Side-chain recognition between a minibinder and a Streptomyces nucleic acid-binding protein

The target is a nucleic acid-binding protein from Streptomyces.

Target sequence: MATTYDFPSDLRAGQEELHQVRAELSALLKRLPWSVEPLDGFSDDSGWRKVERPASPGWTADEQAEVEKLRRREHELAVFVSGHRFWAETAATDRVEARMRLKHAHEAPPPGEDAQHRP

Starting binder sequence: MKTIKELTIEFLDDLNKKEIFPEFKKSLKKAKKEIEKSKDPNDISLYYQILYKLLVKGVKKEPDFALNVLEFKDKVF

A model of the two together, with the target as the first chain:
């Protein structure tokens, strides 16, 4: 049987928020233009291959601020999770498995749920 | 099971091999060199610092590069 890890509630909550922040940052980055700075589009037909990129309006100050906010929050949570005392108490050889278990903990039923409650 | 060092090196090599982020070739090589100097294959703090620097560079210049770094962090860390 795989080792069962009893993650502290603050570690679990931190990992859950880290996952949410990473998802928000990822979604934001996917919506934003391909370049942070405004750039003219271009089309290069001078060679054998055509290369095209549309003009990019860049990122607005508000968009840059939101990315910075999410990036800073992601970093704060990552430092909290990775620096948690739980890892120092966990054998070095178990840390990768424990880390993977923590990442999937947000997929578990809500706290206090009975495992046999499922329809 | 691969160590966090091995996983991170593989990621950096794979990303550099794709050649879709030419502006980051030097940063990726520097990050790999820093990780290769580490004798602790499970030094999570070191790898977090290195990946954070790459994420910061990506969000300033190339969102797709930042996305790759973020997705790797989420997968492994």
């Amino acid at each position: 049987m795989a080792t069962t890890y009893d993650f502290p509630s603050d570690l679990r909550a931190g990992q859950e928020e880290l996952h949410q922040v990473r998802a928000e940052l990822s979604a934001l980055l996917k919506r934003l233009p391909w370049s942070v700075e405004p750039l003219d589009g271009f089309s290069d037909d001078s060679g054998w291959r055509k290369v095209e990129r549309p003009a990019s309006p860049g990122w607005t100050a508000d968009e840059q601020a939101e990315v910075e906010k999410l990036r800073r929050r992601e970093h704060e949570l990552a430092v909290f999770v990775s620096g948690h005392r739980f890892w120092a108490e966990t054998a070095a050889t178990d840390r990768v498995e424990a880390r993977m278990r923590l990442k999937h903990a947000h997929e578990a039923p809500p706290p206090g749920e009975d495992a046999q409650h499922r329809p | 099971m691969k160590t966090i060092k091995e996983l991170t090196i593989e990621f950096l090599d794979d990303l550099n091999k794709k050649e879709i982020f030419p502006e980051f070739k030097k940063s990726l090589k520097k990050a790999k060199k820093e990780i290769e100097k580490s004798k602790d294959p499970n030094d999570i703090s070191l790898y977090y610092q290195i990946l954070y620097k790459l994420l910061v560079k990506g969000v300033k210049k190339e969102p797709d590069f930042a996305l790759n770094v973020l997705e790797f962090k989420d997968k492994v860390f």

Every binding outcome here is computed from a predicted structure, and nothing is measured.

Step 1. Lys61→His, in the binder's third helix, leaves predicted affinity about the same. The lysine only grazes the target's Trp34 and Val36, and histidine makes no steady contact, so there seems little to lose. The starting design remains the reference, the best design so far and the basis for the next edit.

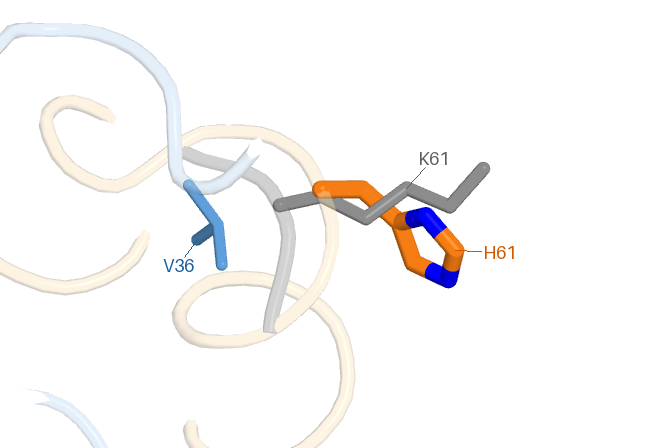
Lys61→His near target Val36, with the old side chain gray, the new one orange and the target residue blue. Only one of the repeated predictions is pictured each time, with dashes for its possible hydrogen bonds; the text follows the consensus of the predictions, so the two can differ.

Step 2. Asp74→Pro, in the fourth helix, is predicted to destabilize the complex and is dropped. Aspartate forms a salt bridge with target Arg22, while its backbone hydrogen-bonds to target Lys103. The variant cannot be placed reliably on the target. Proline removes the charge and may distort the helix, and either could explain the loss.

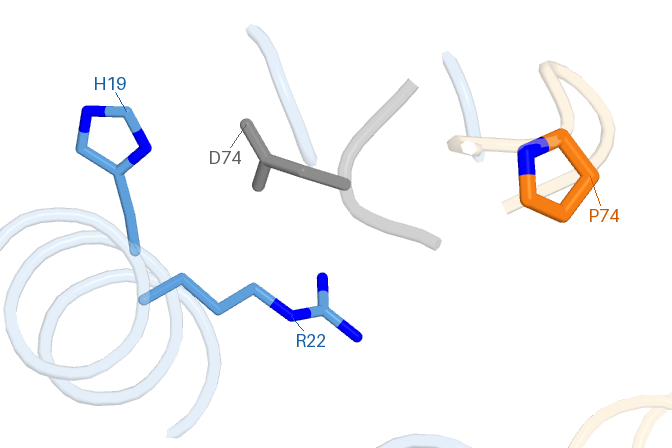
Asp74→Pro, laid onto the earlier design's pose, beside target His19 and Arg22.

Step 3. Lys61→Trp performs like the reference in silico and is not kept. Despite its size, the indole only brushes target Trp34. Binder Val59 gains packing against target Trp59, with no evident benefit.

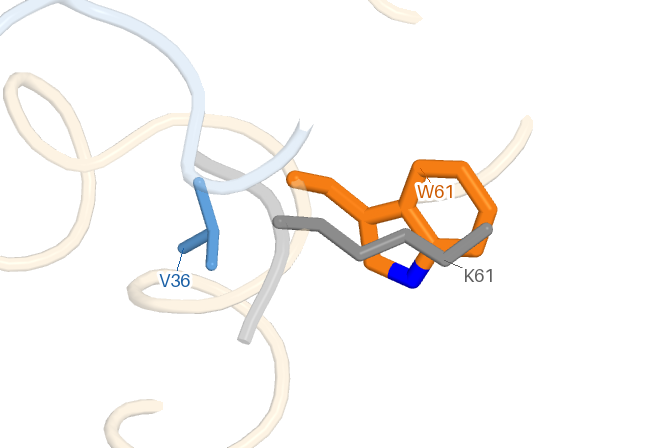
Lys61→Trp near target Val36.

Step 4. Met1→Ile, at the binder's amino terminus, brings neither a predicted gain nor a loss. Methionine rests on target Val96, whereas isoleucine finds no lasting partner, which suggests that this contact contributes little. Met1 stays.

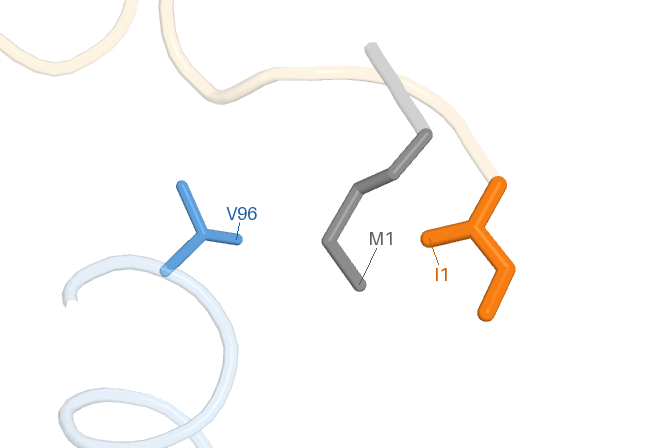
Met1→Ile with target Val96.

Step 5. Leu70→Tyr, in the fourth helix, makes the design less likely to bind, by the model. Leucine nestles among the target's Arg22, Leu25, Ser26 and Glu74, and with tyrosine the binding arrangement becomes uncertain. The site probably cannot accommodate a longer, rigid ring with a polar tip. Leu70 is retained.

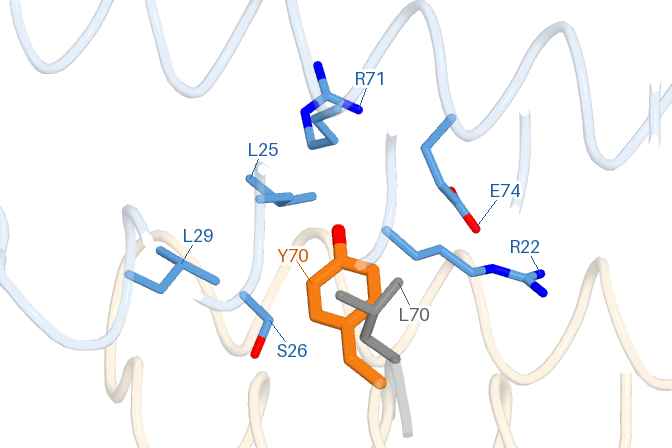
Leu70→Tyr among target Arg22, Leu25, Ser26, Leu29, Arg71 and Glu74.

Step 6. Val56→Ile, in the third helix, is neutral in the model. Both side chains lie against target Arg71, so the extra carbon apparently adds little. Binder Ile44 picks up a contact with target Ser82, but the reference stands.

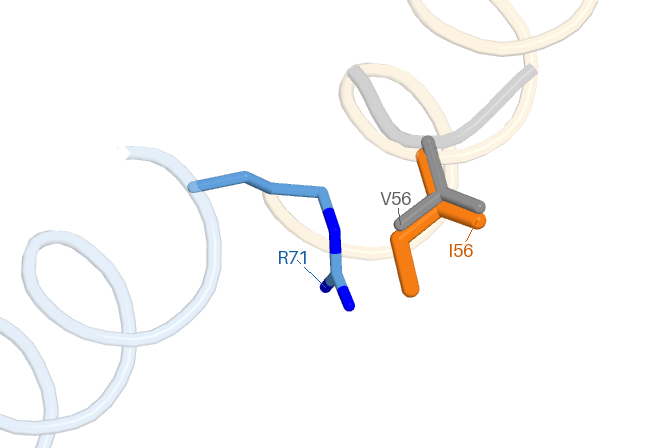
Val56→Ile beside target Arg71.

Step 7. Lys75→Trp, in the fourth helix, leaves predicted binding level and is set aside. Either residue hydrogen-bonds to target Lys103 through the binder's backbone, which may explain why such different side chains are interchangeable.

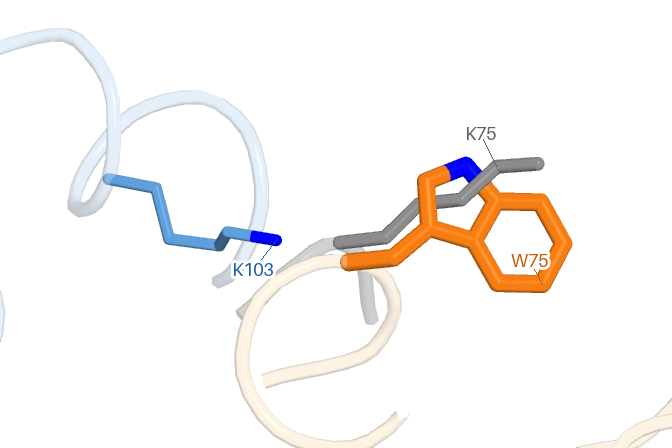
Lys75→Trp beside target Lys103.

Step 8. Phe77→Leu, at the carboxyl terminus, gives a predicted gain. Phenylalanine merely skims the target's Gln15, Arg22, Arg99 and Lys103, whereas the leucine's backbone hydrogen-bonds to Arg99. Elsewhere, binder Ile44 meets target Ser82, binder Tyr48 hydrogen-bonds to target Arg99, and the backbone of binder Lys73 bonds to target Arg22. The smaller side chain may let the end of the chain settle closer to the target. This variant becomes the reference.

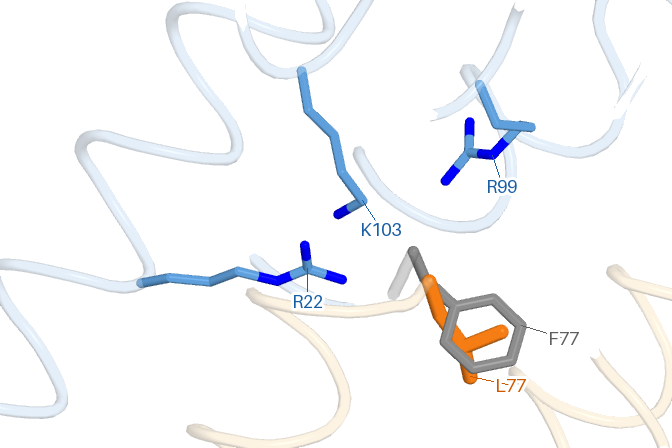
Phe77→Leu with target Arg22, Arg99 and Lys103.

Step 9. With Leu70→Glu, predicted affinity decreases sharply, and the edit is discarded. Leucine's packing around target Leu25 gives way to a complex with no dependable geometry. Glutamate would probably bury a charge close to the target's acidic Glu74. Together with the tyrosine result, this points to a site suited to a medium-sized nonpolar side chain.

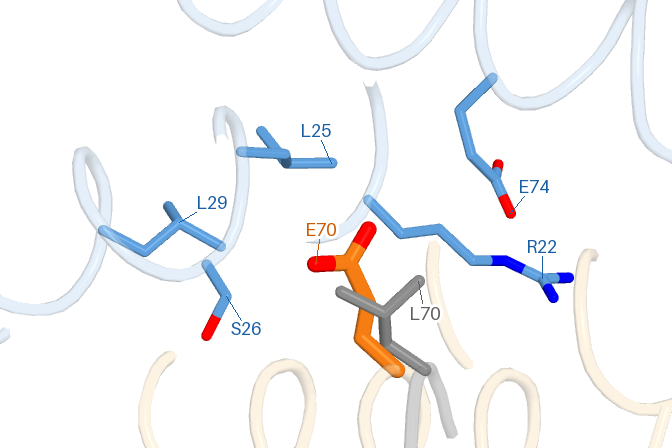
Leu70→Glu among target Arg22, Leu25, Ser26, Leu29 and Glu74.

Step 10. Pro63→Lys, at the start of the fourth helix, outperforms the reference in silico by a wide margin and is carried forward. Proline touches target Trp59. Lysine instead hydrogen-bonds to the backbone of the target's Leu29, Lys30 and Leu32, lies along its Leu32, Pro33 and Trp34, and pairs backbone to backbone with Trp34. A target helix ends here, and the exposed carbonyl oxygens at such an end suit an ammonium group, so the lysine plausibly acts as a cap. Its neighbours engage too: binder Lys61 forms a main-chain hydrogen bond with target Val36, and binder Glu62 rests on target Trp34.

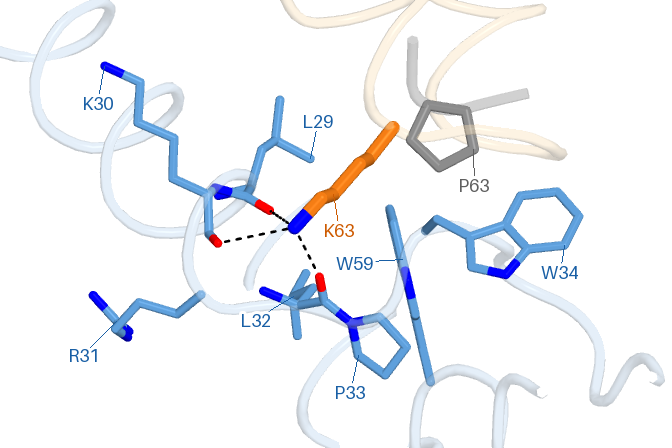
Pro63→Lys with target Leu29 through Trp34 and Trp59.

Step 11. Leu67→Ile, in the fourth helix, produces a large predicted loss. Leucine covers the target's Ser26, Leu29 and Lys30, while its isomer no longer reaches Ser26. Branching next to the backbone may fit the helix and this surface less well, though the lost contact alone hardly explains the size of the effect. Leu67 stays.

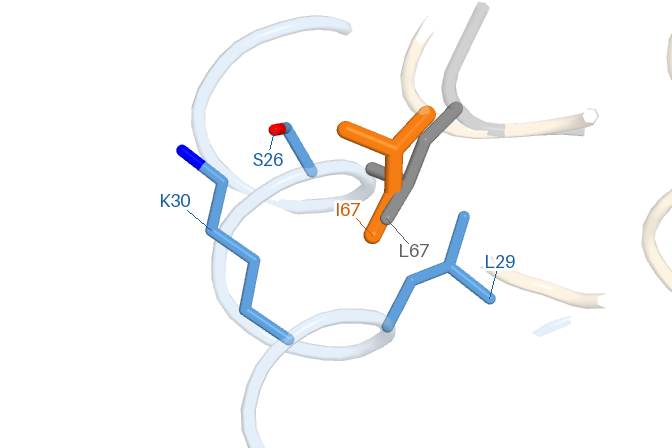
Leu67→Ile against target Ser26, Leu29 and Lys30.

Step 12. Lys60→Gln, in the third helix, makes no appreciable difference to modelled binding and is not adopted. Both residues make only glancing contact with target Val36, so the charge appears dispensable.

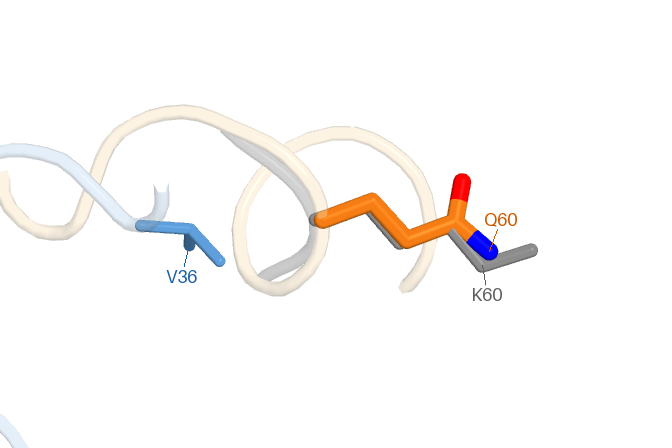
Lys60→Gln near target Val36.

Step 13. After Tyr52→Gln, also in the third helix, predicted affinity holds steady. Tyrosine hydrogen-bonds to target Arg71 and leans on target His75; glutamine keeps that packing and bonds to His75 instead. One polar contact seems to compensate for the other, and the reference keeps Tyr52.

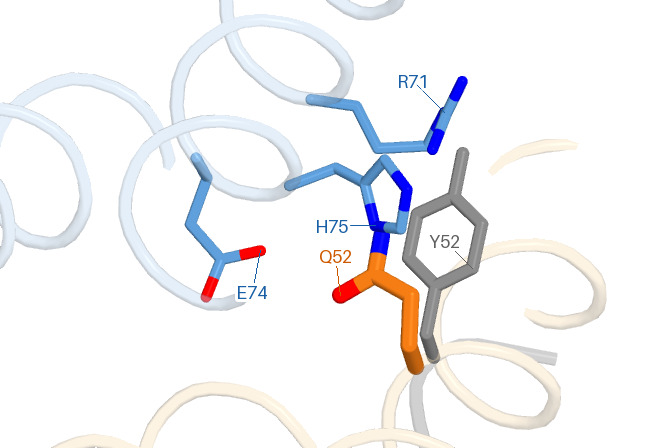
Tyr52→Gln with target Arg71, Glu74 and His75.

Step 14. Ile44→Gln, early in the third helix, matches the reference in silico without replacing it. Isoleucine sits against the target's Ser82 and Arg99. Glutamine hydrogen-bonds to the Ser82 backbone and to Arg99, and touches target Trp87. The new bonds may only repay the cost of taking an amide out of water.

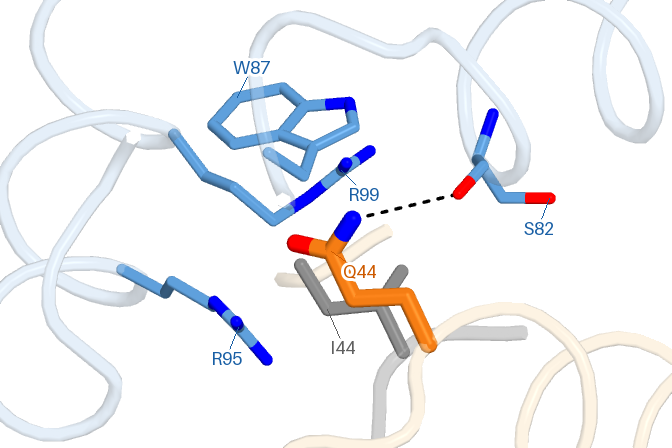
Ile44→Gln among target Ser82, Trp87, Arg95 and Arg99.

Step 15. Lys73→Leu, in the fourth helix, is predicted to stabilize the complex and enters the reference. Lysine forms a salt bridge with target Glu74 but also lies near the positive charge of target Arg22. Leucine gives up both interactions while keeping the backbone hydrogen bond to Arg22, and binder Tyr48 gains packing against Glu74. Relief of repulsion, perhaps helped by that packing, appears to outweigh the lost salt bridge.

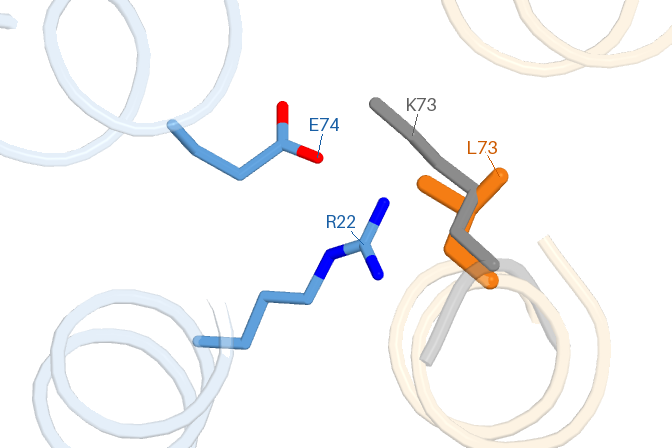
Lys73→Leu with target Arg22 and Glu74.

Step 16. Lys18→Gln, in the first helix, leaves the design about as likely to bind, by the model. The hydrogen bond to target Arg49 comes from the binder's main chain and survives the exchange. The reference is unchanged.

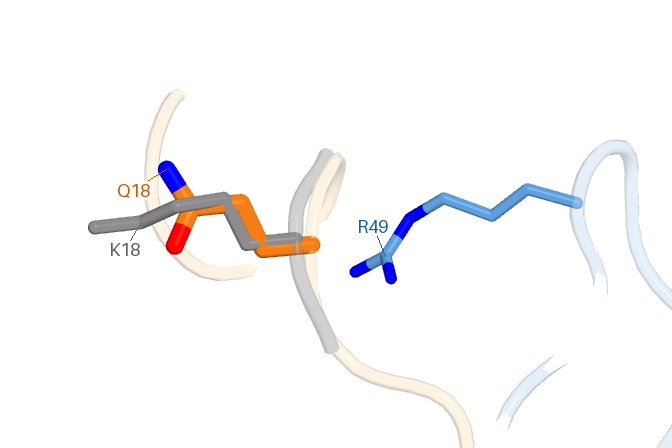
Lys18→Gln beside target Arg49.

Step 17. Ile44→Lys has no clear effect on predicted affinity and is not kept. In the current reference, isoleucine contacts the target's Ser82, Trp87 and Arg99. Lysine retains only Arg99, and binder Leu77 loses its backbone bond to that residue. The contacts do not explain why these losses are tolerated.

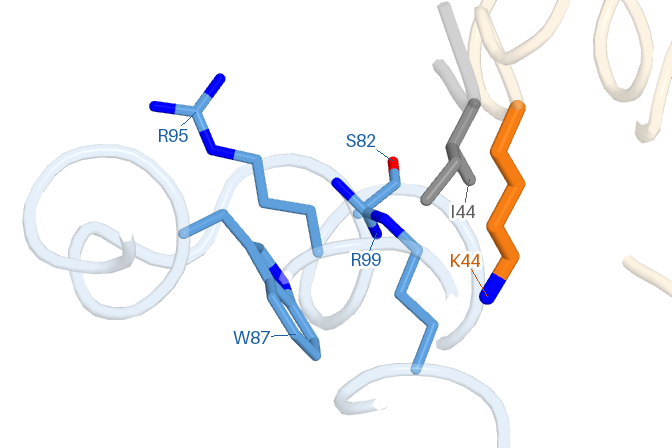
Ile44→Lys among target Ser82, Trp87, Arg95 and Arg99.

Step 18. Asn42→Asp, in the loop before the third helix, is neutral in silico. Asparagine hydrogen-bonds to the backbone of target Ala92, while aspartate, lacking a side-chain donor, only brushes the target's Ala92 and Val96. Either the bond matters little or new packing of binder Lys63 against target Leu29 offsets its loss. Asn42 remains.

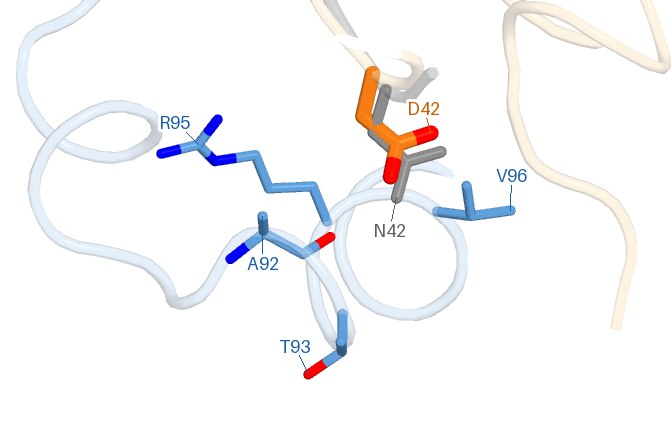
Asn42→Asp near target Ala92, Thr93, Arg95 and Val96.

Step 19. Lys61→Phe leaves computed affinity essentially where it is and is not adopted. The main-chain bond with target Val36 persists, and binder Lys63 again gains contact with target Leu29. As with histidine and tryptophan, the identity of this side chain seems unimportant.

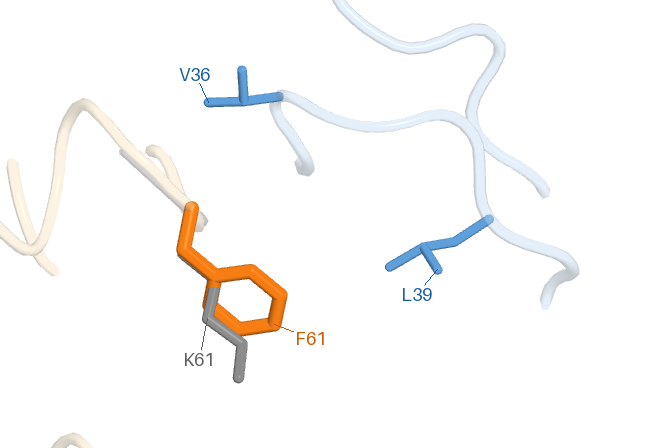
Lys61→Phe near target Val36 and Leu39.

The best design overall carries Pro63→Lys/Lys73→Leu/Phe77→Leu. It far outperforms the starting design in silico, and its interface is predicted with confidence.

Final binder sequence: MKTIKELTIEFLDDLNKKEIFPEFKKSLKKAKKEIEKSKDPNDISLYYQILYKLLVKGVKKEKDFALNVLEFLDKVL

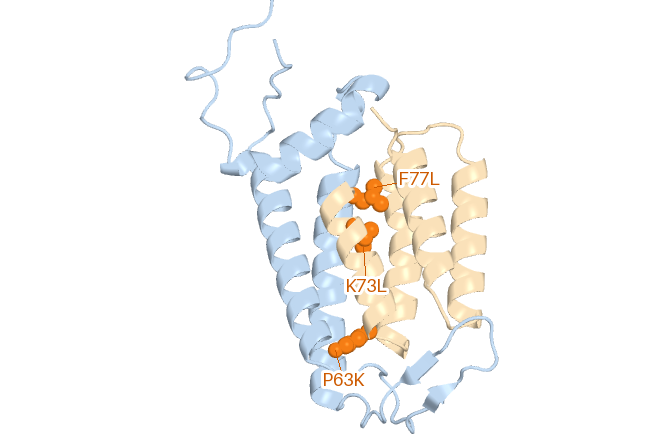
The final complex, with the target pale blue, the binder pale orange and the side chains changed by Pro63→Lys/Lys73→Leu/Phe77→Leu as orange spheres.

The predictions favor a binder anchored by its fourth helix and the adjoining terminus. They prefer lysine at 63, reaching the target backbone from Leu29 to Leu32, and leucines at 67 and 70, fitted against the target helix from Arg22 to Lys30. Near target Arg22, they favor uncharged leucine over lysine at 73 and aspartate over proline at 74. At 77, leucine is preferred to phenylalanine.

Binder positions 44, 48, 52, 56 and 59 extend the interface along the target helix from Val67 to Ser82. Here the model accepts polar replacements at 44 and 52 and a slightly larger aliphatic residue at 56. Positions that bond through their backbone, such as 18, 61 and 75, tolerate the side chains tried. The choices to avoid, by these predictions, are proline at 74, tyrosine at 70 and, above all, a negative charge at 70 or isoleucine at 67.